Mutating a minibinder against a Chloroflexota DUF1801 protein

An arginine stood out at this site on the DUF1801 domain-containing protein from a Chloroflexota bacterium, placing a positive charge beside strands rich in tyrosine. The structures and binding changes described here were all computed rather than measured, so they may be mistaken.

Target sequence: MRGVMTQMKGKTSQSKPRDVEAYIAAAPKAVQTLLNELRQVIKSAAPQAKEKISYGMPSYDHHGRVAYFAGYEGHVGLYGVAHVKTAHDDEVTQYLESQSTLRFPVGQRLPVALIRKLIEARVKENEAERP

Starting 79-residue minibinder: SKILRFFVRIIRIGKGKFKAEVTDENGKKMIAKLSSYENSYTLEIFDSKGEIVGNKEIKKSELSNVQIFLLILEVDKDD

The two are predicted to dock like this:
Amino acid sequence: MRGVMTQMKGKTSQSKPRDVEAYIAAAPKAVQTLLNELRQVIKSAAPQAKEKISYGMPSYDHHGRVAYFAGYEGHVGLYGVAHVKTAHDDEVTQYLESQSTLRFPVGQRLPVALIRKLIEARVKENEAERP
Amino acid sequence: SKILRFFVRIIRIGKGKFKAEVTDENGKKMIAKLSSYENSYTLEIFDSKGEIVGNKEIKKSELSNVQIFLLILEVDKDD
């Protein structure tokens, strides 16, 4: 029992990278190119956003949260930009939360135009809601 | 890592995708989403506002059936 728990904790990184370059360098080799491409799309779509590490993930902030992303063995995840809450009347539940994630498997092209549109929309929302 | 007291009410939300409500030691509710891929599971934790607040990748080669069960229990026991 104890050995199983230790093995799992020891085989998953618990340290926070200092910056996004370090995060990508420590990510699975198979996704490093995809992560770099995603990073560049976000930076071009949100040039004024501050890039940092939050919750152990690359994150982008411009008058509030714009996006996070993470690299996994066979795909990358993009969080915070899938605004599926365009209809309040039927998406009040946990179902909205399950639609907040985009995933891009290795071996496939990023949908750059879609990602750019989502990032730009989030930036505009943040600017409209800034205090 | 936050201490989570698990409501293990697991709901299948798609092929190889499951969701469970979890509660931290302060009673704050979160959603844990577990996704199965060819060689790994991805665990993603979201707060009540739907923002991601944690993630973990777990290689299937690192788990046994017993280890999957104990992973759930360990989240409940983690300090």

At the start, the binder's S35, Y37 and E44 met that arginine, R103. Binder I52 rested against target M57, Y68 and Y79, while the binder's sixth strand touched the target's N-terminal segment. Each design was compared with the parent sequence, meaning the best one so far.

1. K49->G, E57->D and E62->K together left predicted binding about the same. On strand 5, the shorter D57 kept the glutamate's contacts with target Y72 and E73, along with the like charge near E73. The two loop positions had little contact to lose, and the parent sequence stayed.

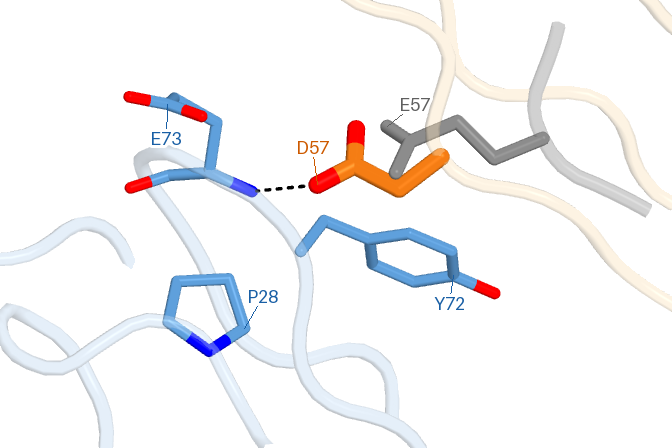
E57->D near target Y72 and E73, with the old side chain gray, the new one orange and target residues blue. The close-ups each come from a single predicted structure, whose polar contacts are dashed; the description keeps to bonds found in a majority of the models.

2. With N55->Y, the design was predicted to bind far more weakly. The strand 5 asparagine had lain against target M57 and hydrogen bonded to Y72. No reliable pose emerged for the mutant, so it was only an inference that the ring was too large for this spot.

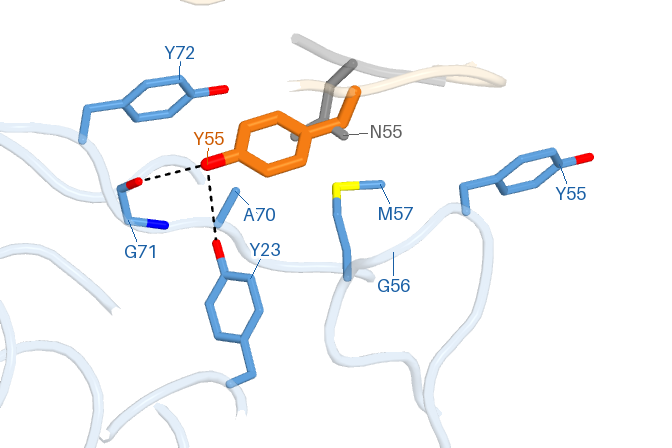
N55->Y among target Y55, M57, A70 and Y72.

3. E21->F plus N55->H weakened predicted binding, again leaving the pose uncertain. Binder E21, on strand 2, had made no lasting target contact. Suspicion therefore fell on a second ring replacing N55, although the two mutations were not separated.

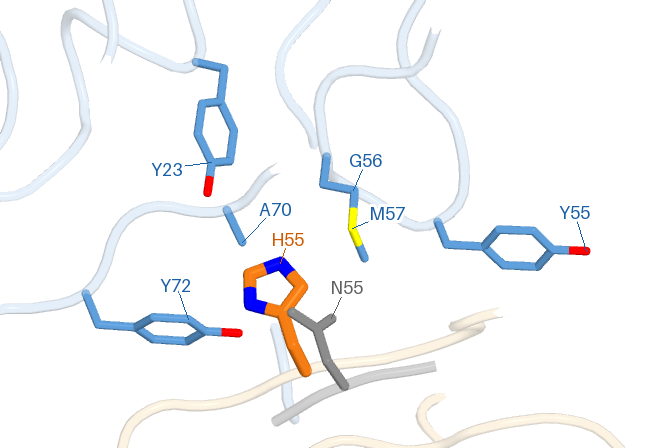
N55->H with target Y55, M57 and Y72.

4. The design carrying G50->N and L70->E was predicted to bind far more tightly and became the parent sequence. Loop position 50 only grazed target S100 either way. On strand 6, L70 had touched target M1 and V4, whereas E70, in a shifted pose, lay against M8 and paired its backbone with Q7 and K9. This sheet-like pairing may have helped, but neither mutation was tested alone.

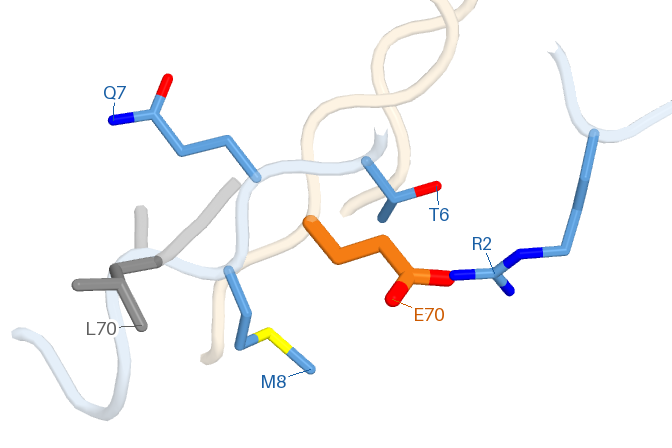
L70->E near target Q7 and M8, with the old binder overlaid on the new pose.

5. E62->K made little difference to predicted binding and was not kept. In this binder loop, a salt bridge with target K9 gave way to neighboring positive charges. Tolerance of that reversal suggested that the bridge mattered little, as is common for charge pairs in water.

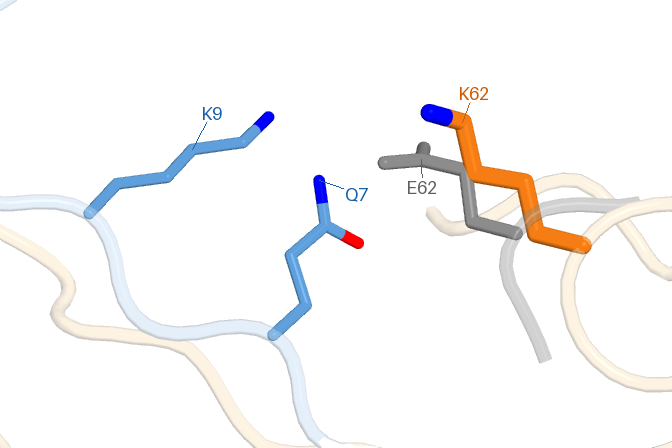
E62->K beside target Q7 and K9.

6. Much weaker binding was predicted for K33->Y, I52->W and E74->T. Binder K33 had touched target E97 and S98, I52 had sat on M57, Y68 and Y79, and E74 had formed a salt bridge with K11. Tryptophan may have overfilled the isoleucine's hydrophobic patch, but with three mutations and no dependable pose, the cause stayed open.

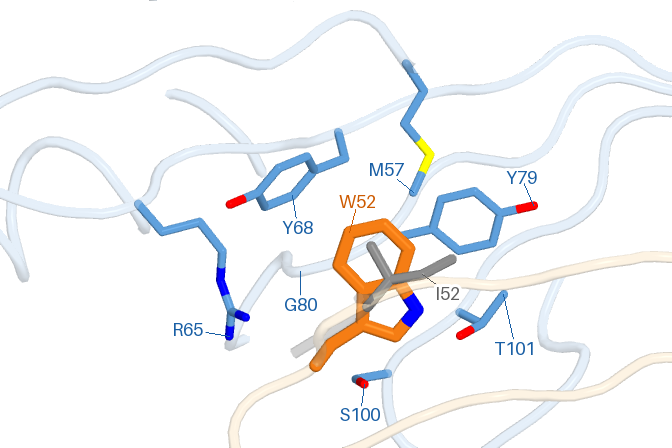
I52->W among target M57, R65, Y68 and Y79.

7. Y37->D was predicted to make the binder bind more tightly, and it was carried forward. The loop tyrosine had leaned on target H75 and R103 and hydrogen bonded to both. Aspartate kept a bond to H75, reached the G74 backbone and formed a salt bridge with R103, while binder E44 lost its own. A compact anion apparently suited this corner despite the nearby target E73.

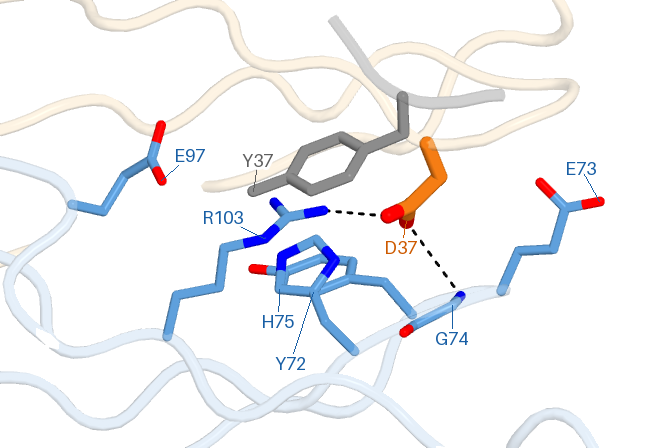
Y37->D with target E73, G74, H75 and R103.

8. After E70->S, predicted binding was essentially unchanged, so glutamate stayed. Serine preserved the backbone pairing with target Q7 and K9 and the contact with M8. That implied the pairing did not depend on a negative side chain.

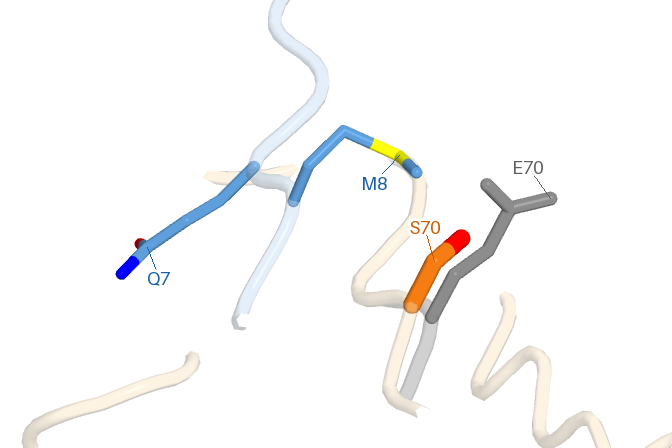
E70->S next to target Q7 and M8.

9. The E38->D design was predicted to bind about as tightly as the parent sequence, which was retained. The loop glutamate had only brushed target E73, and aspartate made no persistent contact, so little was at stake.

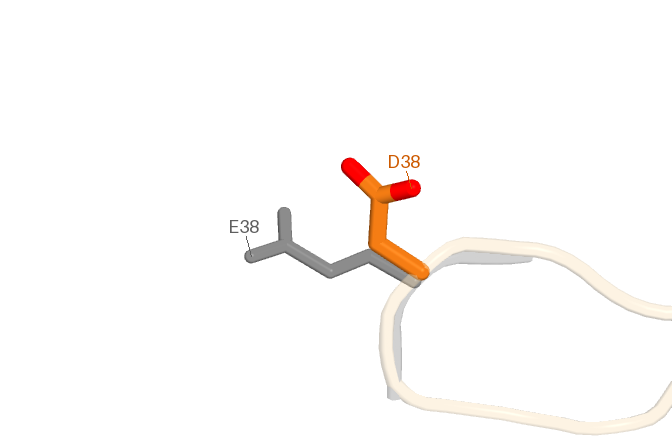
E38->D, with no target residue close enough to draw.

10. Combining N39->D, E74->M and D78->W greatly weakened predicted binding. Binder N39 had hydrogen bonded to target E73, which an aspartate might repel. Binder E74 had formed a salt bridge with target K11 and hydrogen bonds along T12 to Q14, while D78 had been peripheral. The pose moved and none of the new residues held a contact, so the blame could not be divided.

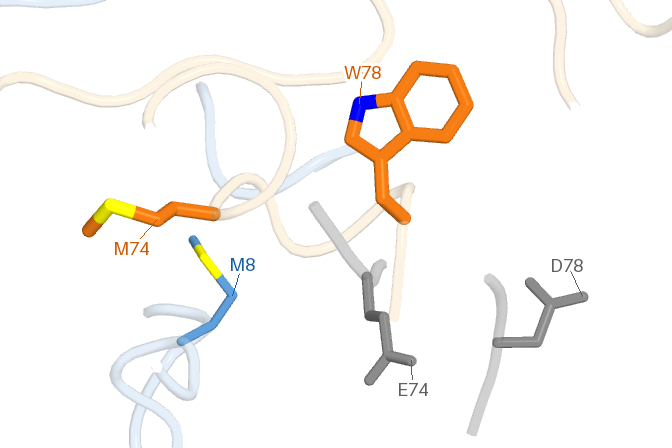
E74->M and D78->W with target M8, the old binder superimposed on the new pose.

11. With T42->Y and E57->V, the binder was expected to bind much more weakly. On strand 4, Y42 kept threonine's contact with target Y72 and added H75, while binder D37 lost its hydrogen bond to that histidine. V57 still touched target Y72 but no longer bonded to the E73 backbone. The new ring may have crowded D37, though it was not tested alone.

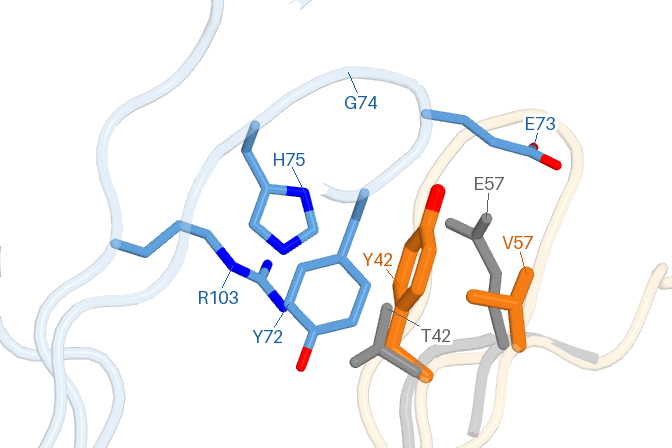
T42->Y and E57->V near target Y72, E73 and H75.

12. E38->K, V53->R and I68->E gave tighter predicted binding, and all three entered the parent sequence. K38 made no lasting contact, and R53 lay against target Y55 as valine had. On strand 6, I68 had paired with the backbone of target Q7, whereas E68 formed a salt bridge with K9. The pose also shifted, so the gain could not be assigned to that charge pair.

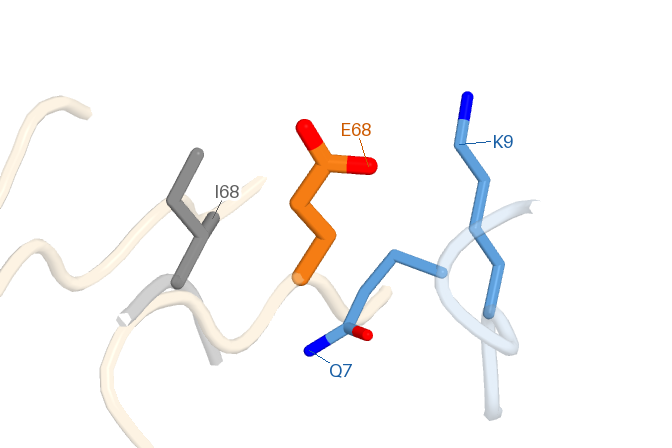
I68->E near target Q7 and K9, with the old binder laid over the new pose.

13. Restoring three starting residues through D37->Y, R53->V and E70->L weakened predicted binding. Y37 touched target E73 and G74 but lacked aspartate's salt bridge with R103, a loss consistent with design 7. V53 still met target Y55. L70 paired with the target backbone at Q7 and K9, where the parent's E70 had come to pair with G10 and T12, so strand alignment may also have mattered.

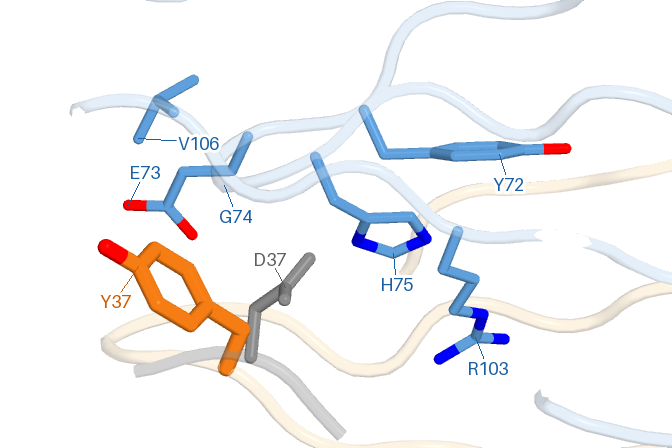
D37->Y with target E73, G74, H75 and R103.

14. Predicted binding held steady with F69->Y, which was not adopted. Either ring on strand 6 rested against target T12, and the added hydroxyl found no new target partner.

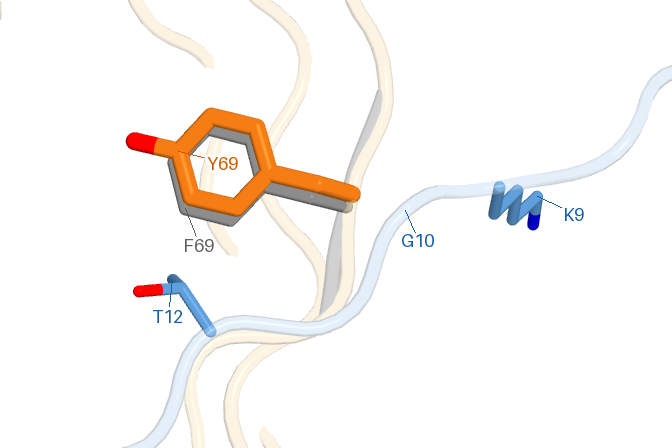
F69->Y beside target K9, G10 and T12.

15. S40->Y brought no appreciable change in predicted binding and was set aside. This strand 4 position traded a hydrogen bond to target E73 for packing against it. Binder E68 also lost its salt bridge with target K9, another reason for caution about crediting that bridge.

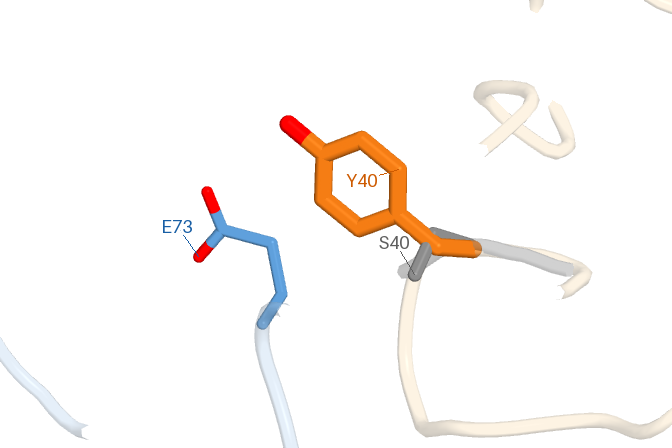
S40->Y beside target E73.

16. The design with S36->W, F69->H and L71->T was predicted to bind more weakly. W36 retained the backbone hydrogen bond to target R103. In a shifted pose, H69 lost the contact with target T12, and T71 bonded to the G10 backbone where leucine had leaned on Q14. Making strand 6 more polar may have cost useful packing, but the tryptophan could not be ruled out.

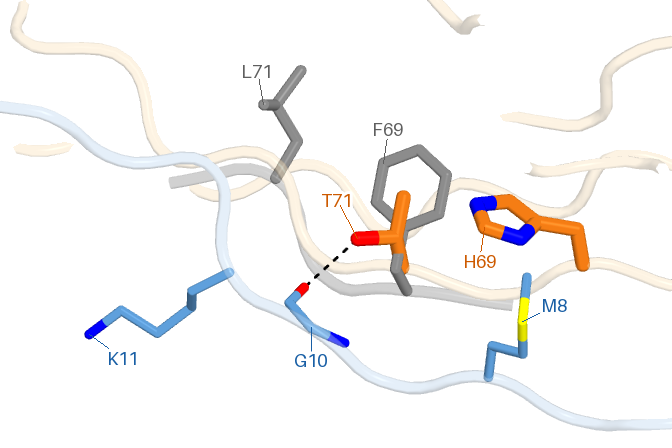
L71->T and F69->H near target M8, G10 and K11, with the old binder overlaid on the new pose.

17. Predicted binding fell with S35->H, D76->E and D79->M. H35 engaged target H75 and R103, which serine had hardly reached, but binder D37 lost its salt bridge with R103. E76 kept the contact with target K16, while M79 gave up the terminal aspartate's hydrogen bonds to target S54 and the Y55 backbone. Either loss could have contributed.

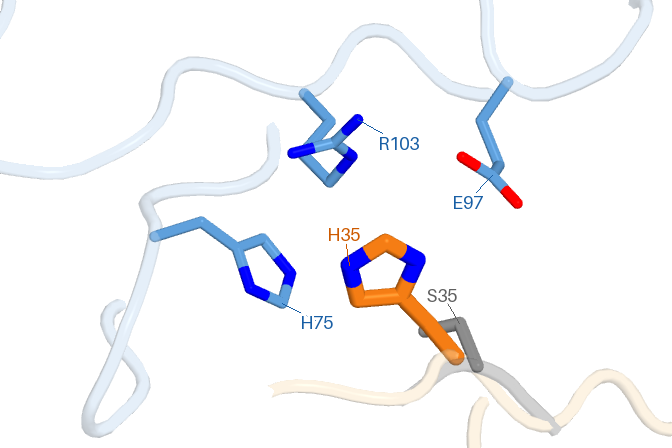
S35->H with target H75, E97 and R103.

18. N50->E, R53->N and D79->L produced a design predicted to bind far more weakly. Position 50 went from grazing target S100 to touching Q99, and N53 stayed against target Y55. L79, whose side chain cannot hydrogen bond, lost the hold on target S54 and Y55. This echoed design 17, though the contacts did not explain the larger drop.

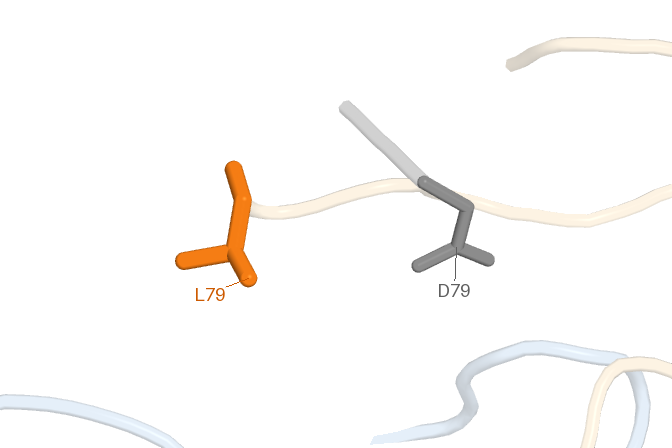
D79->L, with the old binder placed on the new pose and no target residue near enough to draw.

19. For E57->S with D76->N, predicted binding was about level, and the parent sequence remained. Serine lost the bond to the backbone of target E73 and scarcely reached Y72, but it also removed a like-charge pairing. N76 stayed against target K16 and added hydrogen bonds to it and the I53 backbone. Gains and losses may have cancelled.

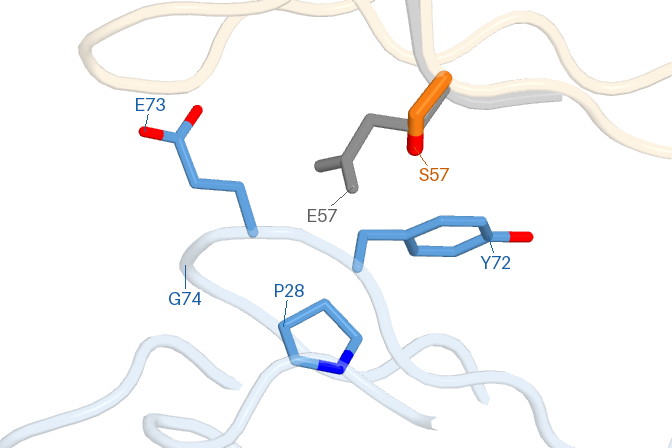
E57->S near target Y72, E73 and G74.

The best sequence was design 12, which carried G50->N, L70->E, Y37->D, E38->K, V53->R and I68->E. It was predicted to bind far more tightly than the start, with a confidently modelled interface.

Final sequence: SKILRFFVRIIRIGKGKFKAEVTDENGKKMIAKLSSDKNSYTLEIFDSKNEIRGNKEIKKSELSNVQEFELILEVDKDD

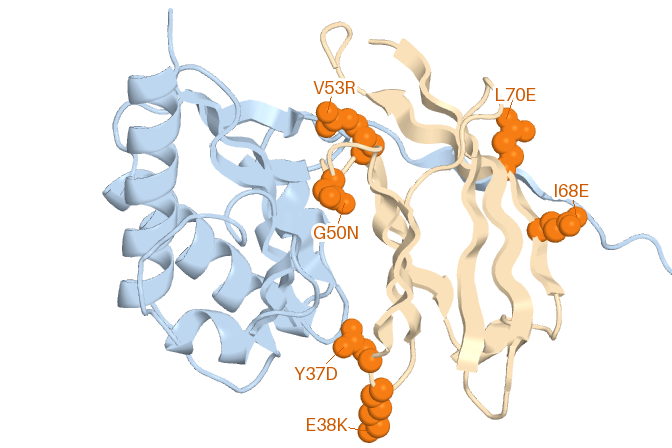
The final complex, with the target pale blue, the binder pale orange and side chains that differ from the start as orange spheres.

Against this target, the predictions most clearly favored aspartate at binder position 37, facing target H75 and R103, the only gain traced to a single mutation. On the target's tyrosine-rich face, they favored modest side chains: binder T42 and N55 against Y72, and the aliphatic I52 against M57, Y68 and Y79. Every design with a ring at one of those binder positions had weaker predicted binding, although only N55->Y was tested alone.

The predictions also favored backbone pairing between strand 6 and the target's N-terminal segment, with glutamate or serine doing similarly at binder position 70. Less certainly, they favored hydrophobic residues at 69 and 71, glutamate at 74, and aspartate at 79 to hydrogen bond with target S54 and Y55. Binder positions 38, 40 and 62 tolerated the mutations tried. The changes to avoid appeared to be added bulk that disturbed D37 and hydrophobic replacements for the acidic residues at 74 and 79.